The target, a DUF4216 domain-containing protein from Chenopodioideae (possibly a single domain of it): MFNRPRRNEDGVSNIDNYLYNSDGRVVGKKENVRLDDRSLKQAHRYVLLHSDELTPVLNEFLKLKRQENVVGGSQADESIENQWIIDKFSDWLQSQVHNLDDSTVDGKLRKALAGGLTNRGKRMKSVIINGYKFDIVDRERFRVTQNSGIMVEAEGHEYYGKLKEILELDYYGSYKVVLFRCDWVDMRRGIKTNPNGSVRINFSKLMHTGRFLSDDPFVFSSQAKQVFYIEDEIQKGWCHVVKTKPRDLFDIPE

The starting design, a 91-residue minibinder: LEGIPLDARVKGKLAPEGDVISISFDPDNPNILTIEYRVGDEVRRVELTARIRPDDRETLERNADRMRLYVVEADDDDDDDYFARVLFVLQ

Predicted structure:
């Protein structure tokens, strides 16, 4: 665990509590940014849905929405419930904030998350986390360098993308989180498995780029693994995926 | 595909990619290796200093002539030595 709490003698607001070990080590500077409403909602939704501590309140929300929408004994399908989450969950949870128990560690986190994100955060171009150095794709355009390739594993699937933005966001001083915004390759149209089991992807076939509120472009920085993309010389538009390893526990000899 | 990454200190310049001909490890210092590789019609040699996992070392020794070297990242402001991350990919 590399997260070291900062203390100061006034004991206020300078203590950085990063969610899920997302803080990493920033390379270069952080810039102040103001997030637009769509990005803010997308980021906040991702954090809420990927925090295990929120599962009880998500289940309560869905139970209430199901009760309100029973028609002829039929249940809403997954697509309809996902739309309820997109449209209503964060606002409903915020309306419940005064009713949330904060006597436990999990309760304090749940209550802080229910309060929502500030619309001001920080942006950076590069971070070192979990043994990887990640760079946003725009940093690469003047160099023979590739540190923007991203893979995440979820529910038995591997998702591939390119890192577009690194954001540090703030839950009103209680917690911070570092998220990666990525352009994700479409699982249906943009991924092929070669006969030898290796994977090719096509970046002209994207999903979840963030243009629509229902898009999910964000992941925790700490959940990302790095991959390297090599262009296919024959099939234009396709790249081979090379899985890499994090930097070893051993430093480069001085 | 599976890649073997090395984080290395380099003196001189690496080509962005090339076909590996040989990899030689210094008999007196296991952290030093010399790579001979082809870039177009040219053959180049480079010396790297890196810590290498024993399994990766064995793979590199056995398969050097079937690998392609890629530069993943290199410092562009190093006055004496620079850091580079290179990736060896078995063909």
């Amino acid at each position: 665990m590399f997260n070291r709490p900062r203390r100061n003698e006034d004991g206020v607001s300078n203590i950085d509590n990063y969610l899920y070990n997302s803080d990493g080590r920033v390379v270069g500077k952080k810039e102040n940014v103001r997030l637009d409403d769509r990005s803010l909602k997308q980021a906040h939704r991702y954090v809420l849905l990927h925090s295990d501590e929120l599962t009880p309140v998500l289940n309560e929300f869905l139970k209430l929405k199901r009760q309100e929408n029973v028609v002829g004994g039929s249940q809403a399908d997954e697509s309809i419930e996902n739309q309820w989450i997109i449209d209503k969950f964060s606002d409903w949870l915020q309306s419940q904030v005064h009713n949330l128990d904060d006597s436990t560690v999990d309760g304090k986190l749940r209550k802080a998350l229910a309060g929502g994100l500030t619309n001001r955060g920080k942006r950076m171009k590069s971070v070192i986390i979990n043994g990887y150095k990640f760079d946003i794709v725009d940093r690469e355009r003047f160099r023979v360098t590739q540190n923007s390739g991203i893979m995440v594993e979820a529910e038995g699937h591997e998702y591939y993308g390119k890192l577009k933005e690194i954001l540090e966001l703030d839950y009103y001083g209680s917690y911070k989180v570092v998220l990666f915004r990525c352009d994700w390759v479409d699982m249906r149209r943009g991924i092929k498995t070669n006969p030898n089991g290796s994977v090719r992807i096509n970046f002209s076939k994207l999903m979840h780029t963030g243009r629509f509120l229902s898009d999910d472009p964000f992941v925790f920085s700490s959940q990302a693994k790095q991959v390297f993309y090599i262009e296919d010389e024959i099939q234009k538009g396709w790249c081979h995926v090379v899985k890499t390893k994090p930097r070893d526990l051993f430093d480069i000899p001085e | 595909l599976e890649g073997i990454p090395l984080d290395a200190r380099v003196k001189g310049k690496l080509a962005p990619e090339g076909d590996v001909i040989s990899i030689s490890f210094d008999p007196d210092n296991p952290n030093i290796l010399t790579i001979e590789y082809r870039v177009g019609d040219e053959v180049r040699r480079v010396e790297l200093t890196a810590r290498i996992r024993p399994d990766d070392r064995e793979t590199l020794e056995r398969n050097a002539d079937r690998m392609r070297l890629y530069v993943v990242e290199a410092d562009d402001d190093d006055d004496d030595d620079y850091f580079a991350r290179v990736l060896f990919v078995l063909q």

The site comprised target strands bearing Phe228, Ile230 and Val242, and loops around Thr145 and from Thr244 onward. The binder's first strand paired with the target backbone at Val241 and Lys243, its fifth and sixth strands covered Phe228, and its loops reached Asp248 and Pro253. All structures and binding changes here were computed, not measured.

The first mutant was Pro5Gln, in the binder's first strand, where proline lay against target Lys245. It was predicted to engage the target less strongly than the starting design did. Glutamine only grazed Thr244 and Lys245, and the backbone hydrogen bonds to Val241 and Lys243 vanished, suggesting that the strand pairing had been disturbed.

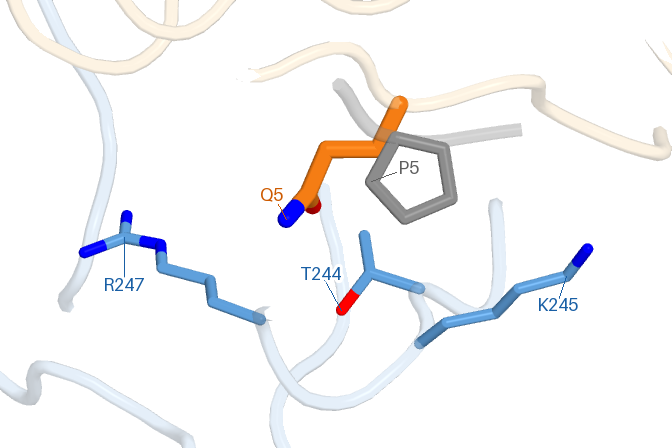
Pro5Gln beside target Thr244, Lys245 and Arg247, with the old side chain gray, the new one orange and target residues blue. Only one of the repeated predictions is pictured each time, with dashes for its possible hydrogen bonds; the description keeps to bonds found in a majority of the models.

Leu1Met changed the binder's first residue, which touched target Ser198 and Val242 and paired with the Val241 and Lys243 backbone. The prediction flagged a large affinity gain, and this mutant became the running best. Methionine rested on His240 and Val242 and kept the Lys243 bond, while the pose shifted to bring binder Pro5 against Phe228, Thr244 and Arg247. The longer, flexible side chain may have let the strand settle better.

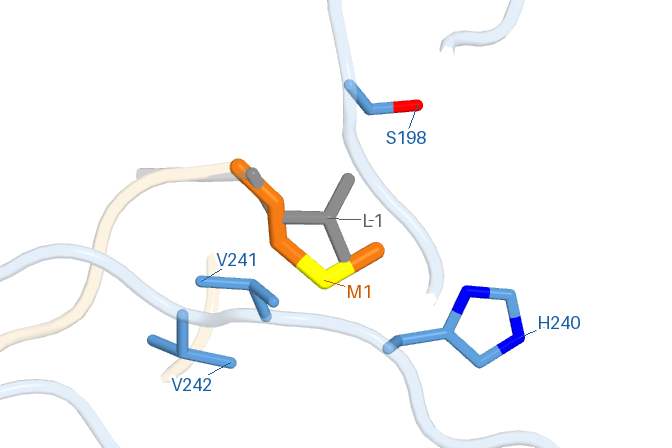
Leu1Met with target Ser198, His240, Val241 and Val242.

Pro5Gln was tried again on the Met1 background, where proline touched target Phe228, Thr244 and Arg247. Modeling suggested that the binder lost much of its affinity. Glutamine still reached Phe228 and Arg247 but left Thr244. Its polar amide probably made a poor neighbor for the aromatic ring.

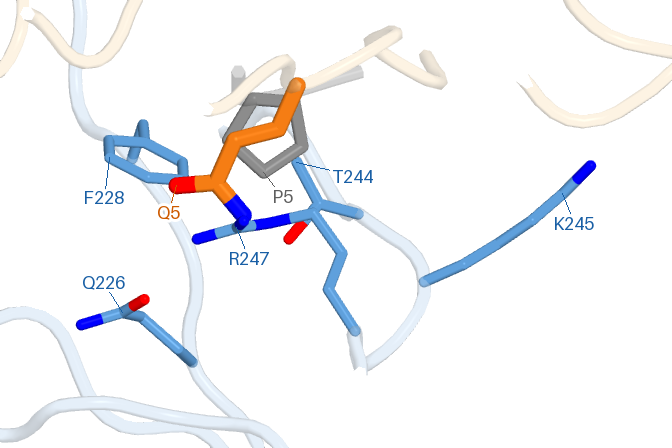
Pro5Gln with target Gln226, Phe228, Thr244, Lys245 and Arg247.

Pro16Trp replaced a binder loop proline that sat on target Phe142. It was predicted to weaken binding greatly. Tryptophan lay on Val144 instead, and binder Pro5 came away from Phe228 and Thr244. The bulky ring, or the loss of proline's rigidity, may have unsettled the fit.

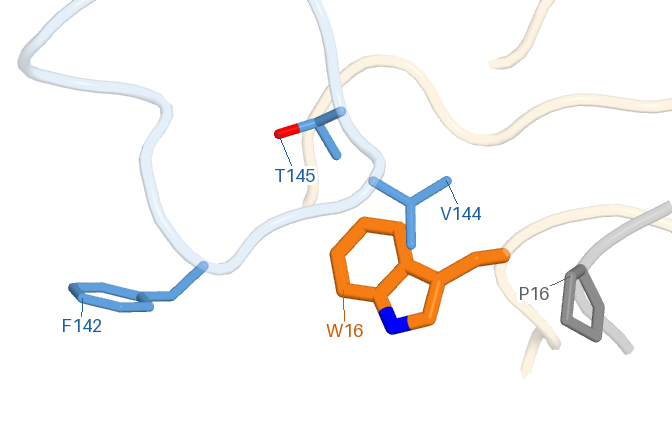
Pro16Trp with target Phe142, Val144 and Thr145.

Arg53Gln altered a binder loop residue that lay against target Leu249 and, despite their shared positive charge, Arg247. With this replacement, the binder's hold was expected to loosen sharply. Glutamine found no lasting contact and the pose moved. Removing the repulsion apparently did not make up for the lost packing.

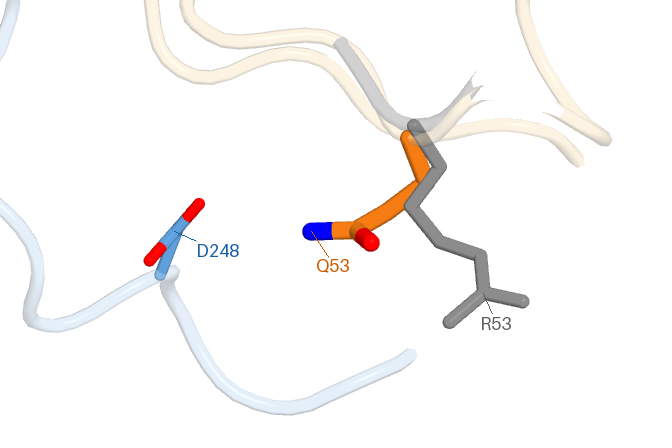
Arg53Gln near target Asp248, with the old binder laid onto the new pose.

Ile4Gly removed a first-strand side chain that only brushed target Arg247. The mutant was predicted to engage the target far less strongly than the running best did. Glycine made no consistent contact, the pose shifted, and binder Met1 lost His240, Val242 and its bond to Lys243. Isoleucine favors strands whereas glycine is flexible, so Ile4 probably helped keep this edge in shape.

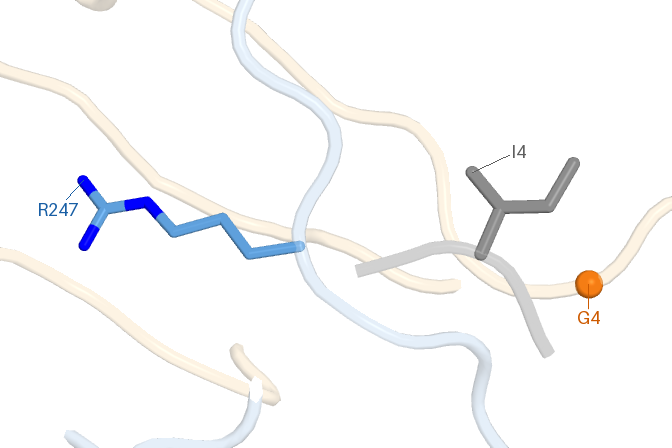
Ile4Gly near target Arg247.

Asp7His replaced a first-strand acid that formed a salt bridge with target Lys133. The model flagged a large affinity loss. Histidine leaned on Ile252 instead, while binder Pro5 left Phe228 and binder Arg51 left Leu249. A largely neutral ring likely could not stand in for the charge pair.

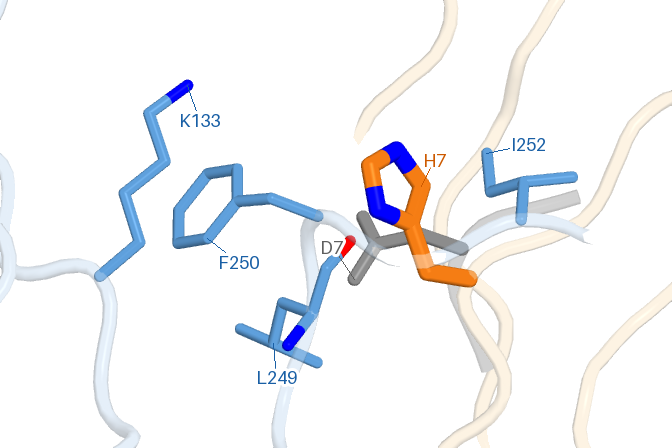
Asp7His with target Lys133, Leu249, Phe250 and Ile252.

Glu73Ser shortened a residue in the binder's fifth strand that hydrogen-bonded to target Asn147 and sat near the like-charged Asp135. Modeling suggested a steep fall in affinity. No reliable pose emerged, so the new contacts were unknown, although serine may simply have been too short to reach Asn147.

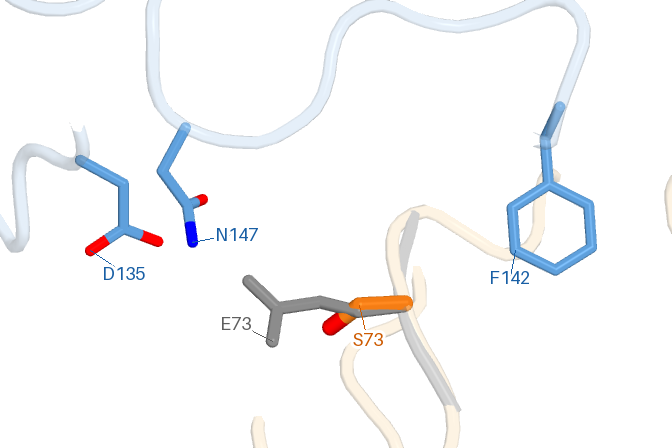
Glu73Ser laid onto the earlier design's pose, with target Asp135, Phe142 and Asn147.

Arg53Asp reversed the charge of the binder residue lying on target Arg247 and Leu249. It was predicted to weaken binding greatly. Aspartate formed no stable contact, even with Arg247, and in the shifted pose binder Arg51 lost Leu249. As with glutamine, the likely problem was too little surface for packing.

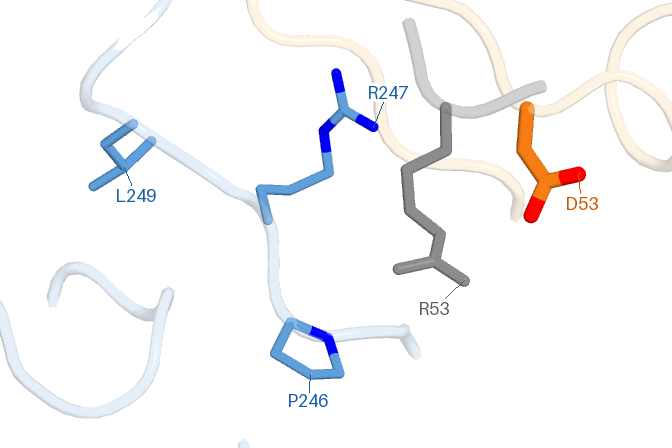
Arg53Asp with target Pro246, Arg247 and Leu249.

Arg53Trp put an aromatic ring at the same binder position, again replacing the arginine against target Arg247 and Leu249. The binder's hold was expected to tighten, and the replacement joined Met1 in the running best. Tryptophan packed against Lys245 and Arg247, binder Arg51 reached Asp251, and the backbone of binder Val72 bonded to Gln146. A broad, neutral ring suits long basic side chains, and it probably supplied packing without arginine's repulsion.

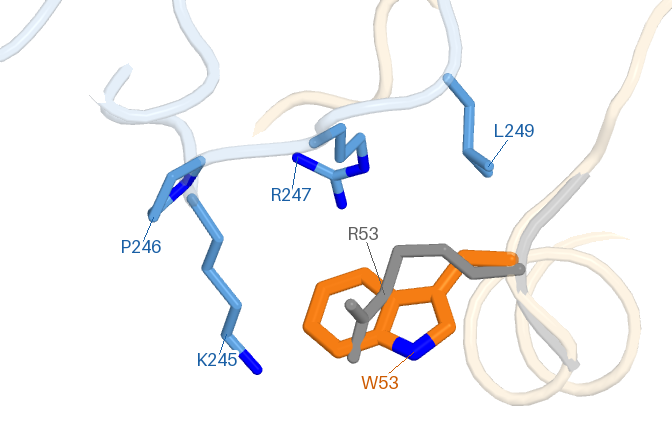
Arg53Trp with target Lys245, Pro246, Arg247 and Leu249.

Glu73Gly removed the binder glutamate near target Asp135, which by then formed a salt bridge with Lys133 as well as bonding to Asn147. This mutant was predicted to engage the target far less strongly than the running best did. Glycine merely skimmed Val144, and the binder shifted, carrying Trp53 toward Asp251, Ile252 and Pro253. Together with the serine result, this suggested that the glutamate's polar contacts helped anchor the pose.

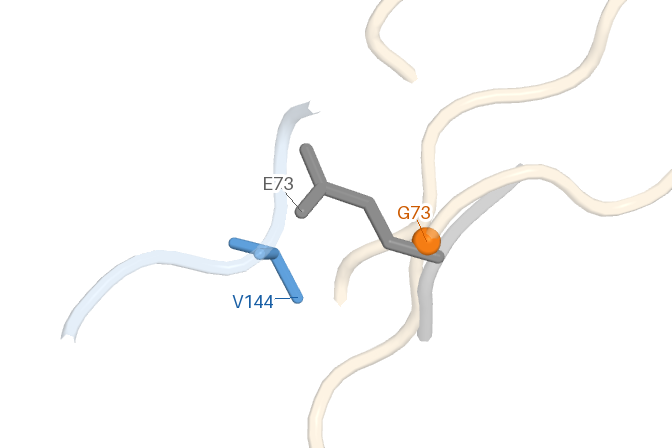
Glu73Gly near target Val144, with the old binder laid onto the new pose.

Gly3Ala added a methyl group where the binder's first strand paired with the backbone of target Lys243. The prediction flagged a large loss of affinity. Alanine kept that bond and added one to Lys245, but the pose moved, binder Glu2 settled along Lys243 to Lys245, and Met1 lost its contacts. Even a methyl group seemed enough to pull the strand out of position.

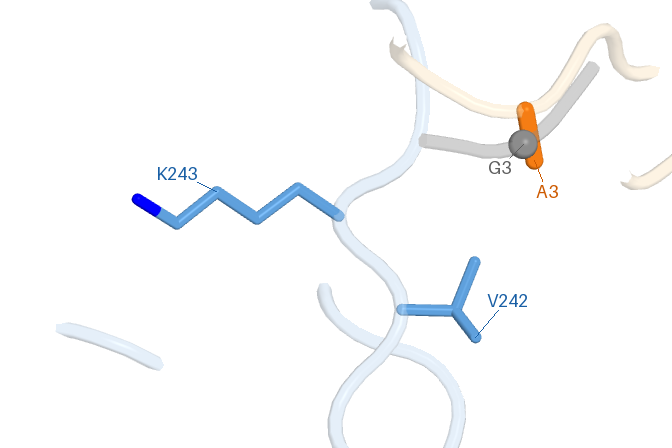
Gly3Ala with target Val242 and Lys243.

Glu2Asp shortened a first-strand acid that lightly touched target Val242, Lys243 and Lys245. Modeling suggested that the binder retained about the same affinity, and the running best kept Glu2. Aspartate still grazed Val242 and Lys243. With the charge preserved and the contact marginal, length probably mattered little.

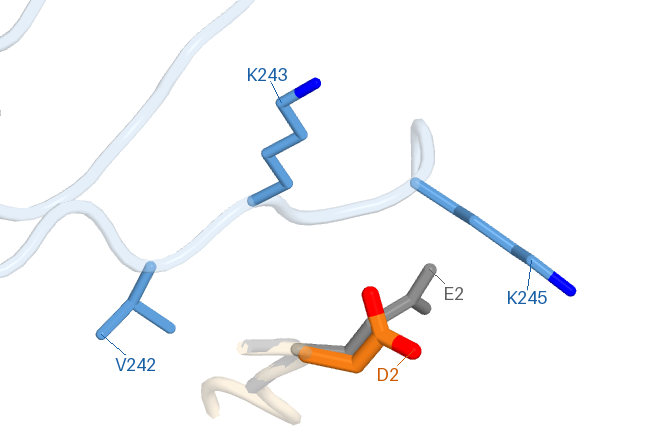
Glu2Asp with target Val242, Lys243 and Lys245.

Ala74Ile enlarged a fifth-strand binder residue that made only glancing contact with target Arg141. It was predicted to weaken binding greatly. Isoleucine just reached Val144, while binder Pro5 lost Phe228 and Thr244 and binder Pro16 lost Phe142. Its own sparse contacts did not explain so large an effect.

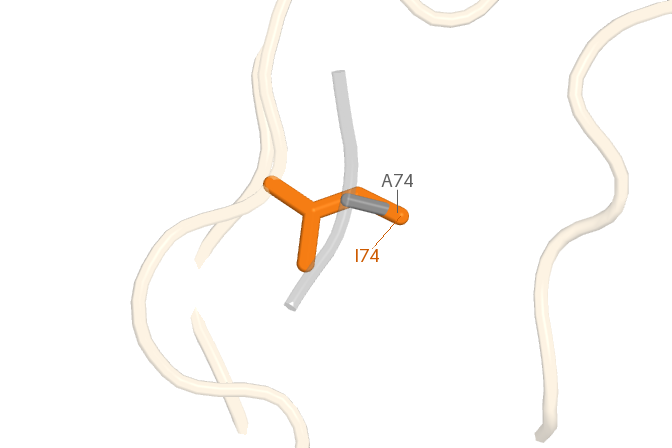
Ala74Ile, with no target residue close enough to be drawn.

Pro5Val replaced the first-strand proline that rested on target Phe228, Thr244 and Arg247. With valine present, the binder's hold was expected to tighten, and this mutant became the running best. Valine packed only on Phe228. Elsewhere, binder Arg9 bonded to the Pro253 backbone and binder Asp55 formed a salt bridge with Arg247, though binder Arg85 lost its bond to Gln226. Unlike glutamine, valine is compact, nonpolar and strongly strand-favoring, which plausibly suited both the strand and the phenyl ring.

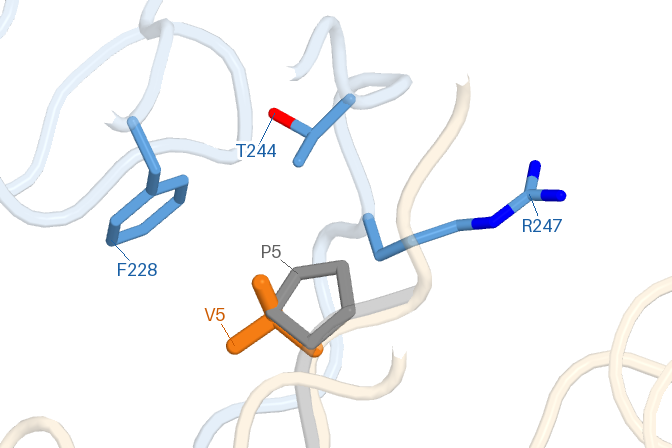
Pro5Val with target Phe228, Thr244 and Arg247.

Leu87Trp enlarged a residue in the binder's sixth strand that also lay on target Phe228. The mutant was predicted to engage the target far less strongly than the running best did. The model could not place it with confidence, perhaps because tryptophan overfilled a space already shared with binder Val5 and Val72.

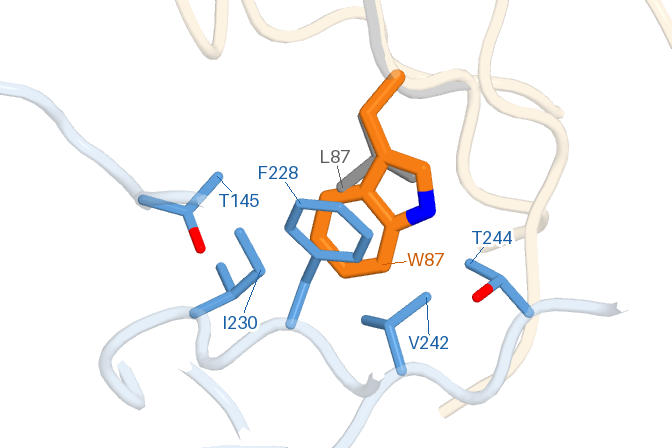
Leu87Trp laid onto the earlier design's pose, with target Thr145, Phe228, Ile230, Val242 and Thr244.

The best design overall carried Leu1Met, Pro5Val and Arg53Trp. It had a confidently modeled interface and was predicted to bind far more strongly than the starting design.

Final sequence: MEGIVLDARVKGKLAPEGDVISISFDPDNPNILTIEYRVGDEVRRVELTARIWPDDRETLERNADRMRLYVVEADDDDDDDYFARVLFVLQ

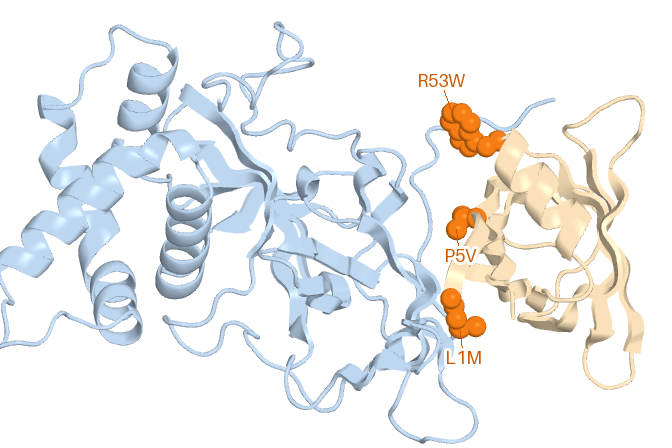
The whole final complex, with the target pale blue, the binder pale orange and side chains that differ from the start shown as orange spheres.

Against this target, the predictions favored an edge strand paired with the Lys243 backbone, with binder Met1 on His240 and Val242, glycine at position 3 and a strand-forming residue such as isoleucine at 4. Target Phe228 was best served by modest nonpolar side chains, here binder Val5, Val72 and Leu87, with Tyr70 on nearby Ile230 and Val89 on Val242. Target Arg247 and Leu249 suited a large aromatic at binder position 53, with Asp55 and Asp56 offsetting the arginine's charge. Binder Glu73 was worth keeping for target Lys133 and Asn147, as was Asp7, while position 2 accepted either acid. The predictions argued against glutamine at binder position 5, shorter polar residues at 53 or 73, and added bulk at 3, 16, 74 or 87.